# Design review: a helical minibinder for a Chryseobacterium LuxR-type domain

## The starting design

The starting design is a 63-residue minibinder that lays two helices against an HTH luxR-type domain-containing protein from Chryseobacterium. Every structure and binding outcome here is computed, and none is measured.

Target: MKETEIKDSTIEDLLKTNNELMKQQITNNNLTEDNIAEILELAEVDSPLFIEKFQIYFPDFMPNLLNINSGLISSEIHICALMRLNFDTKKIASCTNSSVRAIESRKYRIRKKLDIPSDININNFILKI

Starting binder: LEEELRFTKADFAWLINQLGRLYEEYGNDPSVSPESFKRARDYYVDEIVVAYIRIKALEAALA

Here is the predicted structure of the unmutated complex.
């Protein structure tokens, strides 16, 4: 069978295609099912690795956010990342071992810093960053 | 303002806690690559320095 020579050429093409797909996933926030599961698990346990992995999987989010307001503090950025994962206030409070009231207060500060109009849902705004 | 100083001080304390947890939970974890650990460490160290500088600037402005 003469499959070996064909496989070598096909493998090189697949490697080039895979590199382009990896760049697209990183640049365009395209996530694999395994990457989604990993980042959600890190968020659920409030892992100190969460923000490093989040920046890898959502490489444009933090730059885009800071371009709106460079004065966001680190814990406000953390809450924004959790909102980007579509966590509601109750879930964020649970993940961070915080009260719902504390998270609502921080979301209010984030809304003001991002200059989000009062008629726009903050979670929907963050999802599109 | 006094409110911004309060939140920045809380942020500073939170960042120090996260850095400590990083070392405690992953400092000897072979499943975490050295590059991943270093990127997380550098993030928290850089943010701690930024928070400290902000605190000092706010304290000076309120003095």
């Amino acid at each position: 069978m003469k499959e070996t020579e064909i496989k070598d050429s096909t493998i090189e093409d697949l490697l080039k295609t895979n590199n382009e797909l990896m760049k697209q996933q990183i640049t365009n926030n395209n996530l694999t099912e395994d990457n989604i599961a990993e980042i959600l698990e890190l968020a659920e346990v409030d892992s100190p690795l969460f923000i490093e992995k989040f920046q890898i999987y959502f490489p444009d989010f933090m730059p885009n956010l800071l371009n709106i307001n460079s004065g966001l503090i680190s814990s406000e950025i953390h809450i924004c990342a959790l909102m980007r994962l579509n966590f509601d206030t109750k879930k964020i409070a649970s993940c961070t071992n915080s009260s719902v009231r504390a998270i609502e207060s921080r979301k209010y500060r984030i809304r003001k810093k991002l200059d989000i109009p009062s008629d726009i849902n903050i979670n929907n705004f963050i999802l599109k960053i | 303002l006094e409110e911004e100083l309060r939140f920045t001080k809380a942020d500073f304390a939170w960042l120090i806690n996260q850095l400590g947890r990083l070392y405690e939970e992953y400092g000897n974890d072979p499943s975490v690559s050295p590059e991943s650990f270093k990127r997380a460490r550098d993030y928290y160290v850089d943010e701690i320095v930024v928070a400290y500088i902000r605190i000092k600037a706010l304290e000076a402005a309120l003095a």

Along binder helix 1, E3, E4 and F7 meet a basic target patch of R106, R109 and K113. The binder's D11, W14 and L15 gather around target S74 and its neighbours, while R21, L22 and Y26 cover the target stretch from D46 to L49. Binder helix 2 runs past target E52, I51 and M62 and reaches S74 and S70.

Each step mutates the working design, the best one so far, and is judged against it. All mutations are in the binder.

## Step 1: D11A, Q18G, R21Q and Y43S

D11 hydrogen-bonds to target S74 and S75, Q18 grazes target D46 to P48, R21 forms a salt bridge with target D46, and Y43 rests on target I51 and M62. Together, these mutations are predicted to leave a far poorer binder. No reliable pose emerges, probably because several attachments go at once, though no single mutation can be blamed.

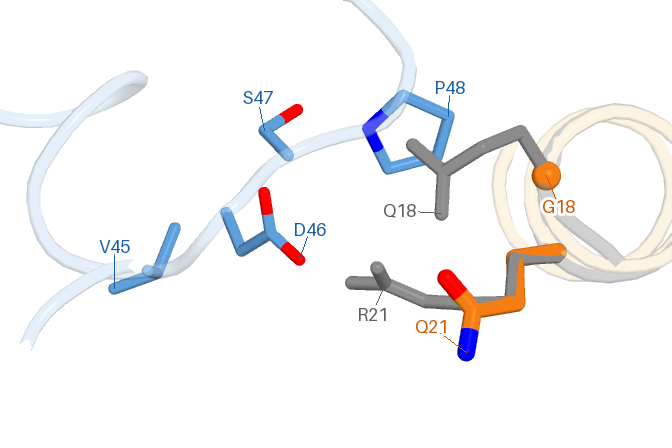
R21Q and Q18G laid onto the earlier pose near target V45, D46, S47 and P48, with old side chains gray, new ones orange and target residues blue. In every panel, a dashed line is a polar contact in that particular model; the text counts only contacts that most of the models share.

## Step 2: E4K

E4, early in helix 1, forms salt bridges with target R109 and K113. Should it become lysine, recognition of the target is expected to deteriorate. K4 finds no lasting partner, and the binder's F7 loses target R106. A positive charge is likely a poor replacement for an acid facing this basic patch.

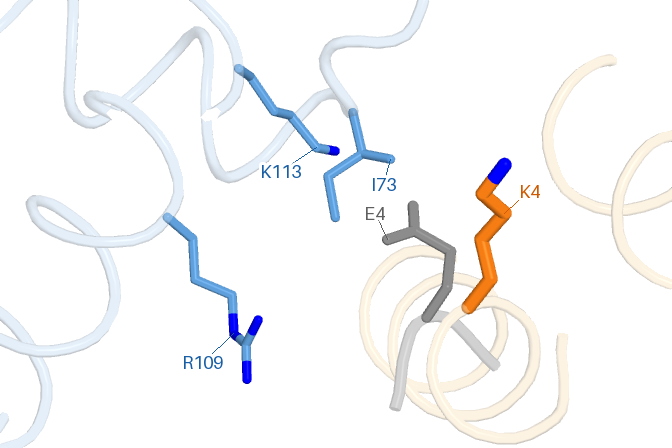
E4K with target I73, R109 and K113.

## Step 3: E47Q

E47, on helix 2, hydrogen-bonds to target S74. When E47Q is introduced, predicted binding is essentially unchanged, and the mutation is not kept. Glutamine preserves the bond and also leans on the serine, suggesting that the charge is dispensable.

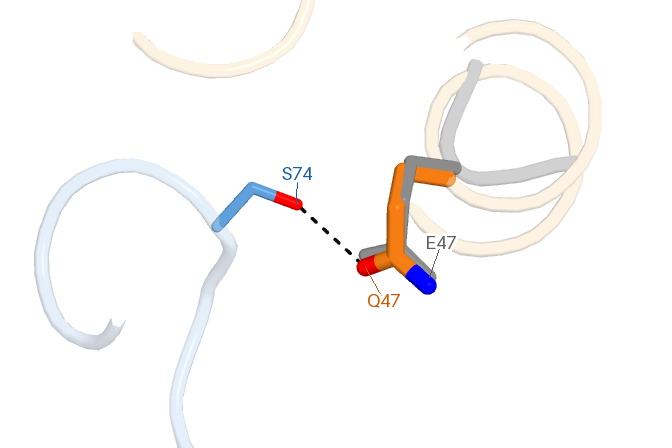
E47Q with target S74.

## Step 4: R54Q

R54, further along helix 2, hydrogen-bonds to the backbone of target S70. R54Q is predicted to leave the binder about as good as before, and is not adopted. The shorter glutamine loses the contact, so this peripheral bond appears to contribute little.

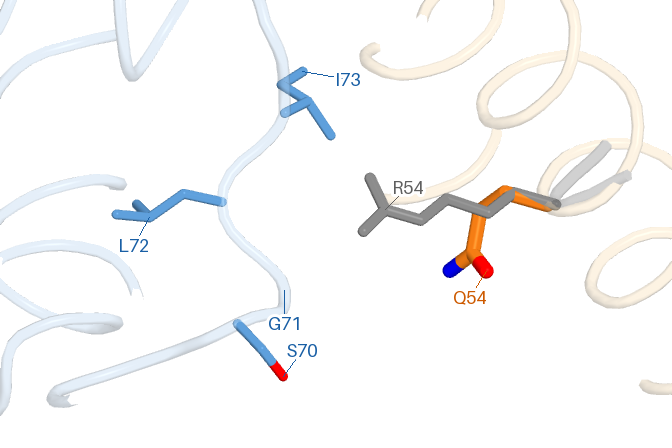
R54Q with target S70, G71, L72 and I73.

## Step 5: F7D

The F7 ring lies against target R106 and R109. With aspartate in its place, recognition is expected to deteriorate. D7 pairs with R109 but sits near the target's acidic E76, while the binder loses the E4 salt bridges and the R54 hydrogen bond. The new ion pair seems to displace existing ones.

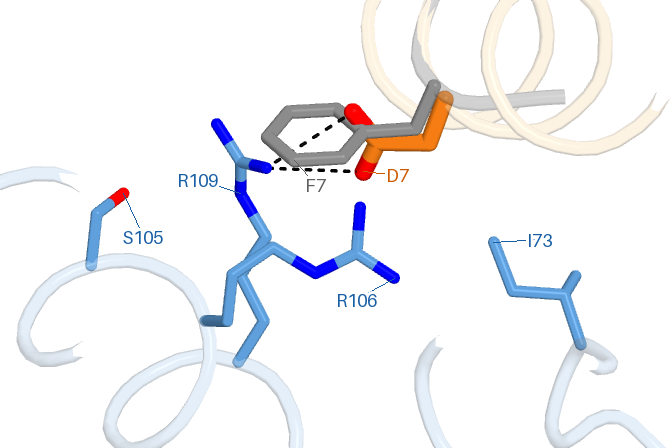
F7D with target I73, S105, R106 and R109.

## Step 6: E4W

Tryptophan replaces the glutamate that bridges to target R109 and K113. Modelled binding is weakened. W4 settles against target I73 and K113, but the salt bridges go, as do the binder's contacts from F7 to R106 and from R54 to S70. Extra surface apparently cannot substitute for the charge.

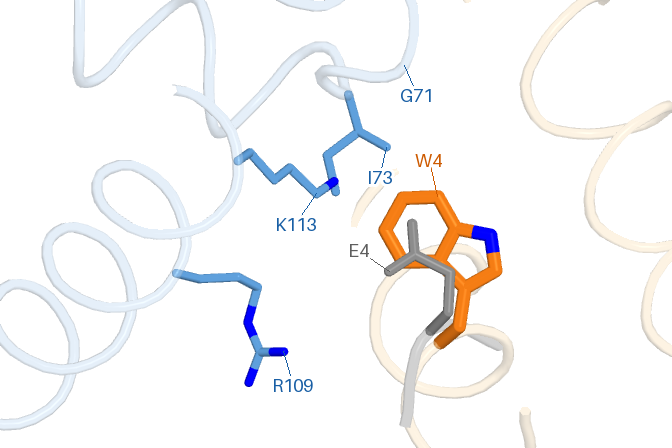
E4W with target G71, I73, R109 and K113.

## Step 7: A40F

A40, on helix 2, sits against target E52. A40F is predicted to leave a much poorer binder. The ring reaches target L49 as well, and the binder's Q18 gains a backbone bond to target D46. However, binder L22 and V32 lose L49, and R21 loses its salt bridge. The bulk probably crowds out neighbours that already fit.

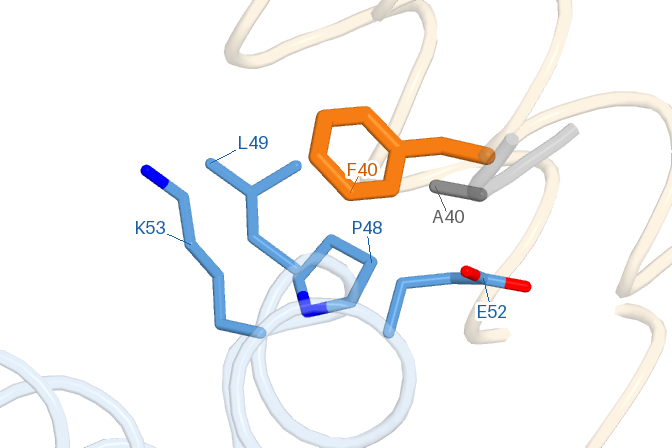
A40F with target P48, L49, E52 and K53.

## Step 8: F7E, E47Q, A57K and A61L

F7 covers target R106 and R109, E47 bonds to target S74, and both alanines lie outside the interface. Should all four change, recognition is expected to decline. E7 takes R109 and K113 from the binder's E4 and approaches target E76. Q47 keeps its bond, while K57 and L61 engage nothing. The resemblance to F7D points to position 7, without isolating it.

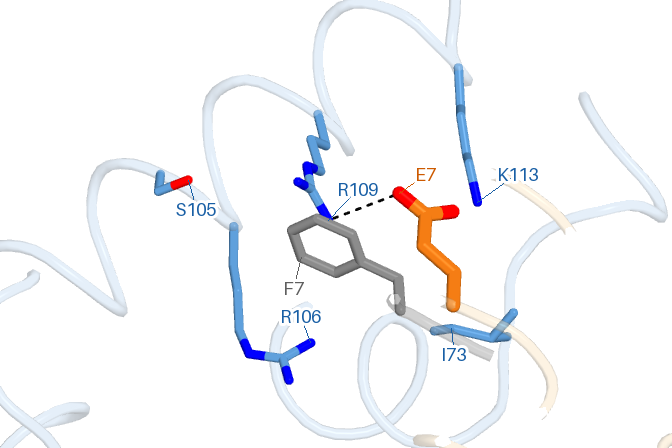
F7E with target I73, S105, R106, R109 and K113.

## Step 9: E4P

Proline now replaces the acid paired with target R109 and K113. Predicted binding is weakened. P4 holds no contact, and the same F7 and R54 contacts vanish as with tryptophan. Proline may disturb the helix, but the simplest explanation for all three replacements is the missing negative charge.

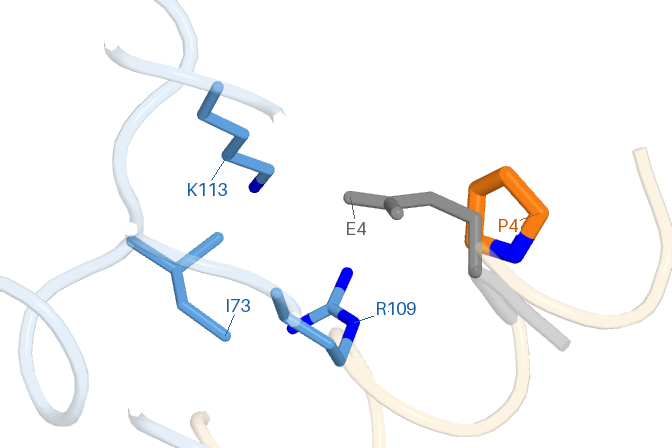
E4P with target I73, R109 and K113.

## Step 10: D11F, Q18L, Y26N and E47Y

D11 and E47 hydrogen-bond at target S74, Q18 skims the target around P48, and Y26 touches target S47, P48 and L49. The combination is predicted to leave a far poorer binder. It has no dependable placement on the target. Putting rings where polar groups met the serine is a plausible cause, though the mutations cannot be separated.

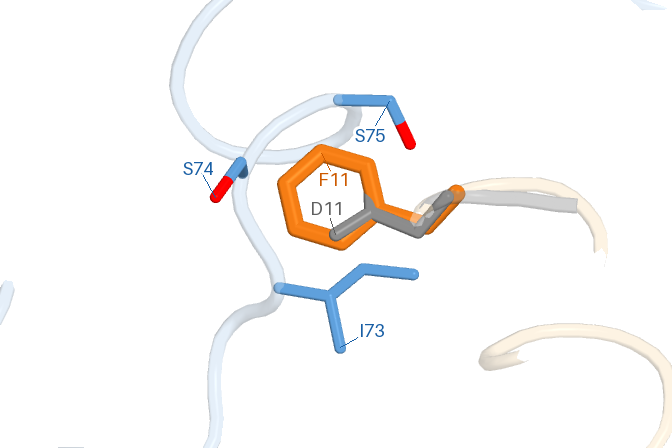
D11F laid onto the earlier pose, with target I73, S74 and S75.

## Step 11: E25L

E25, late in helix 1, only brushes target P48. Should it become leucine, recognition is expected to improve, so E25L joins the working design. L25 makes full contact with the proline, whose nonpolar ring probably suits a hydrocarbon side chain better than a carboxylate.

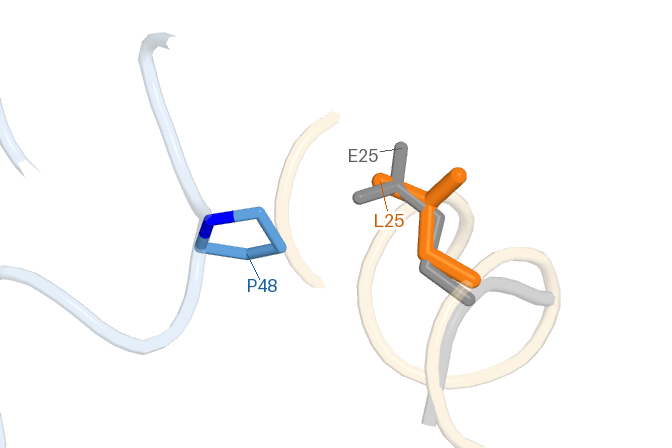
E25L with target P48.

## Step 12: Q18E

Q18 has only a glancing contact with target P48. When Q18E is introduced, computed binding stays essentially level, and the working design stands. E18 is just as marginal, which may explain the indifference.

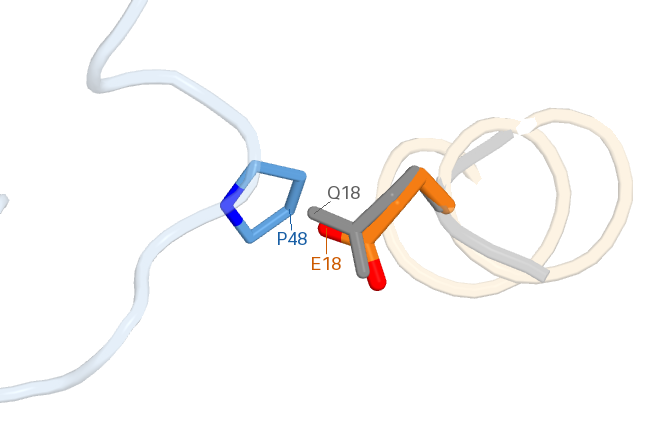
Q18E with target P48.

## Step 13: F7Q, T8N, Q18E and Y43W

F7 lies on target R106 and R109, T8 grazes target I73, Q18 grazes target P48, and Y43 meets target I51 and M62. These mutations are predicted to leave a poorer binder. W43 adds target Q55, and N8 remains marginal. Q7 merely skims the basic patch, E18 nears the target's acidic D46, and the binder's E4 loses its salt bridges. The loosening at the basic patch may outweigh any gain.

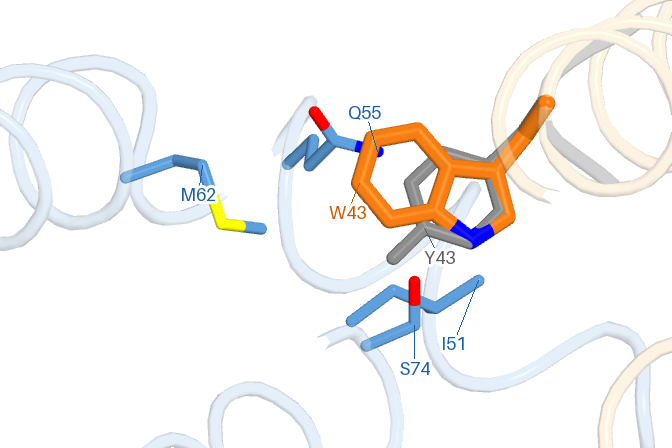
Y43W with target I51, Q55, M62 and S74.

## Step 14: Q18E, G27A, Y43W and A63S

Q18 is at the edge of target P48, Y43 rests on target I51 and M62, and G27 and A63 have no lasting target contact. With this set, recognition is expected to improve, and all four are carried forward. W43 touches just I51, E18 stays marginal, and A27 and S63 remain off the interface. The binder's L25 gains target L49 and D11 presses on target S75, while Y26 lets go entirely. These contacts do not clearly explain the gain, and no one mutation can take credit.

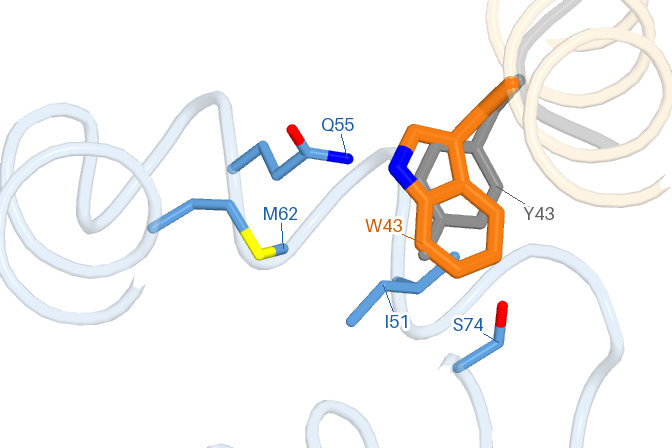
Y43W with target I51, Q55, M62 and S74.

## Step 15: F7Q, T8V, W43Y and E47N

Here F7 lies on target R109, T8 brushes target I73, W43 meets target I51, and E47 bonds to target S74. When these mutations are introduced, predicted binding is greatly weakened. The pose moves, none of the new residues holds the target, and the binder's E4 salt bridges disappear. Losing grip on both helices probably lets the binder slide.

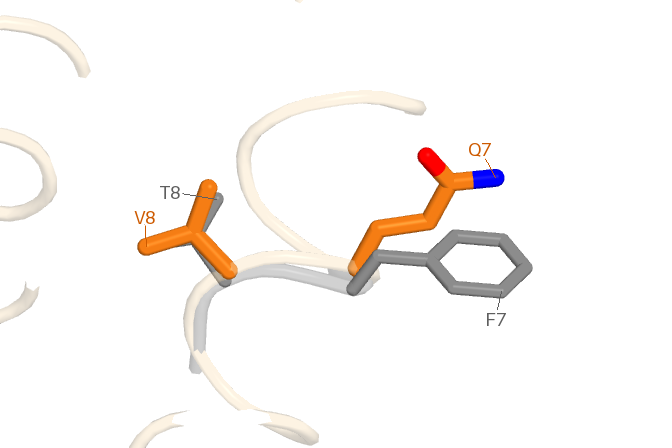
F7Q and T8V, with the old binder laid onto the new pose and no target residue near enough to draw.

## Step 16: F7Q

This time only F7, the ring against target R109, changes. F7Q is predicted to leave a far poorer binder. Q7 still touches R109, yet the pose shifts, the binder's E4 loses its salt bridges, and D11 eases off target S75. Every replacement of F7 has cost those bridges, suggesting that the ring holds this end of helix 1 in register.

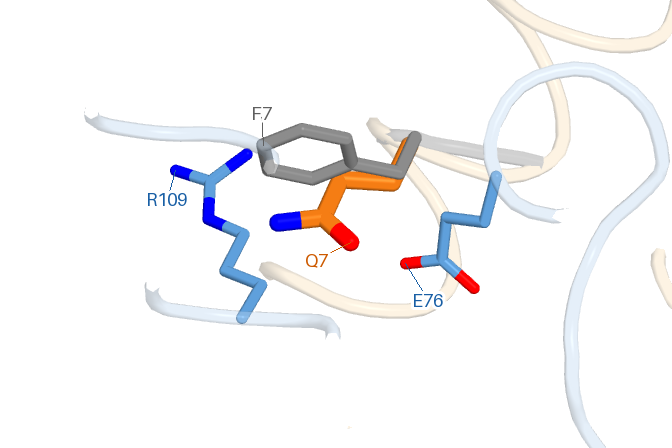
F7Q with target E76 and R109, the old binder laid onto the new pose.

## Step 17: D11E

D11 nestles against target I73, S74 and S75, bonding to the backbone of both serines and the S75 side chain. Should it become glutamate, recognition is expected to deteriorate sharply. E11 keeps the hydrogen bonds, and the binder's W43 gains target Q55 and M62. But binder E3 loses target R109, E4 loses K113, and L15 loses S74. The extra methylene probably pushes helix 1 out of position.

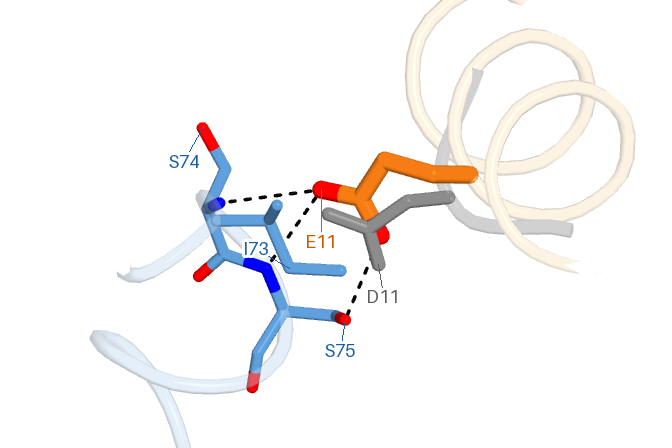
D11E with target I73, S74 and S75.

## Step 18: Y44W

Y44, on helix 2, rests on target P48 and hydrogen-bonds to its backbone. When Y44W is introduced, predicted binding is improved, and the mutation is kept. W44 retains both interactions and extends to target I51. The binder's W43 gains target Q55 and M62, and R54 bonds to the G71 backbone, although D11 sits less snugly on S74. The indole likely covers more nonpolar surface while still donating a hydrogen bond.

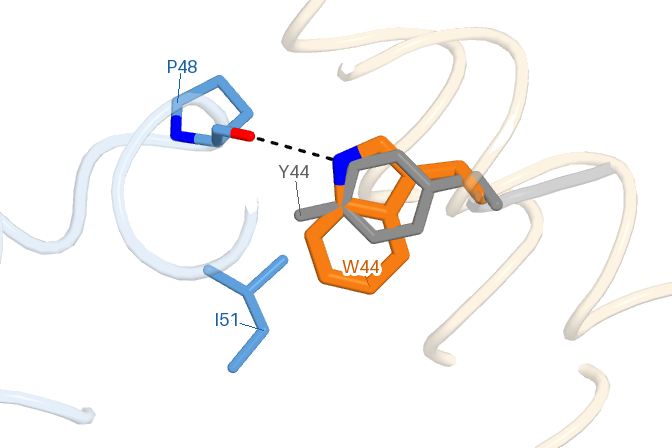
Y44W with target P48 and I51.

## Step 19: L22Q

L22, on helix 1, lies against target P48 and L49. L22Q is predicted to leave a much poorer binder, and is set aside. No trustworthy pose is found, probably because a polar amide suits this hydrophobic contact badly.

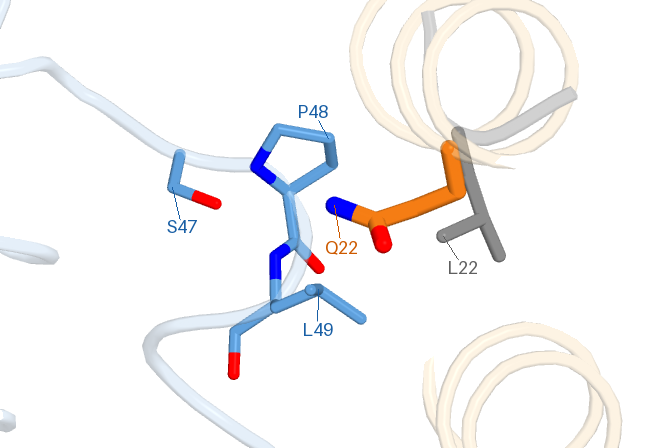
L22Q laid onto the earlier pose, with target S47, P48 and L49.

## The final design

The best design comes from step 18 and carries Q18E, E25L, G27A, Y43W, Y44W and A63S. It is predicted to bind far better than the start, with a confidently modelled interface.

Final binder: LEEELRFTKADFAWLINELGRLYELYANDPSVSPESFKRARDWWVDEIVVAYIRIKALEAALS

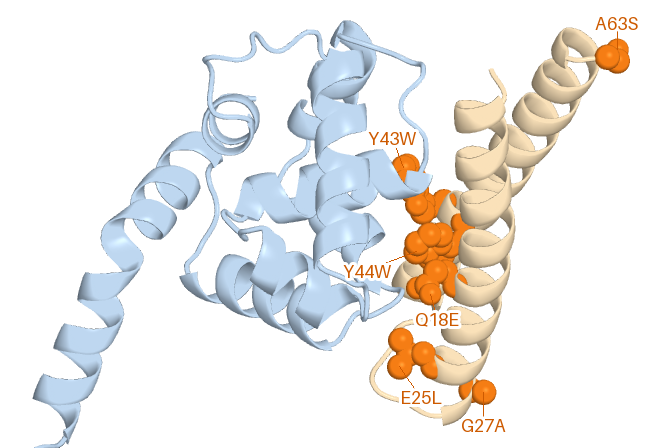
The final complex, with the target pale blue, the binder pale orange and side chains that differ from the start as orange spheres.

## What this target wants

The predictions favor hydrophobic cover over target P48, L49 and I51, supplied by leucines at binder positions 22 and 25 and tryptophan at 44. Tryptophan at 43 fits alongside, though its own contribution is never isolated. Position 40 does better as alanine than with a bulky ring.

At target S74 and S75, the models prefer a short aspartate at binder position 11, where even glutamate is costly. At the target's basic patch, they favor glutamate at binder position 4 with phenylalanine at 7. The binder's E3, W14 and L15 also make contacts in these regions but are untested.

There is apparent latitude for glutamate or glutamine at binder positions 18 and 47, and for glutamine at 54. The predictions argue against removing the acid at 4, placing polar residues at 7 or 22, and adding contacts that dislodge their neighbours.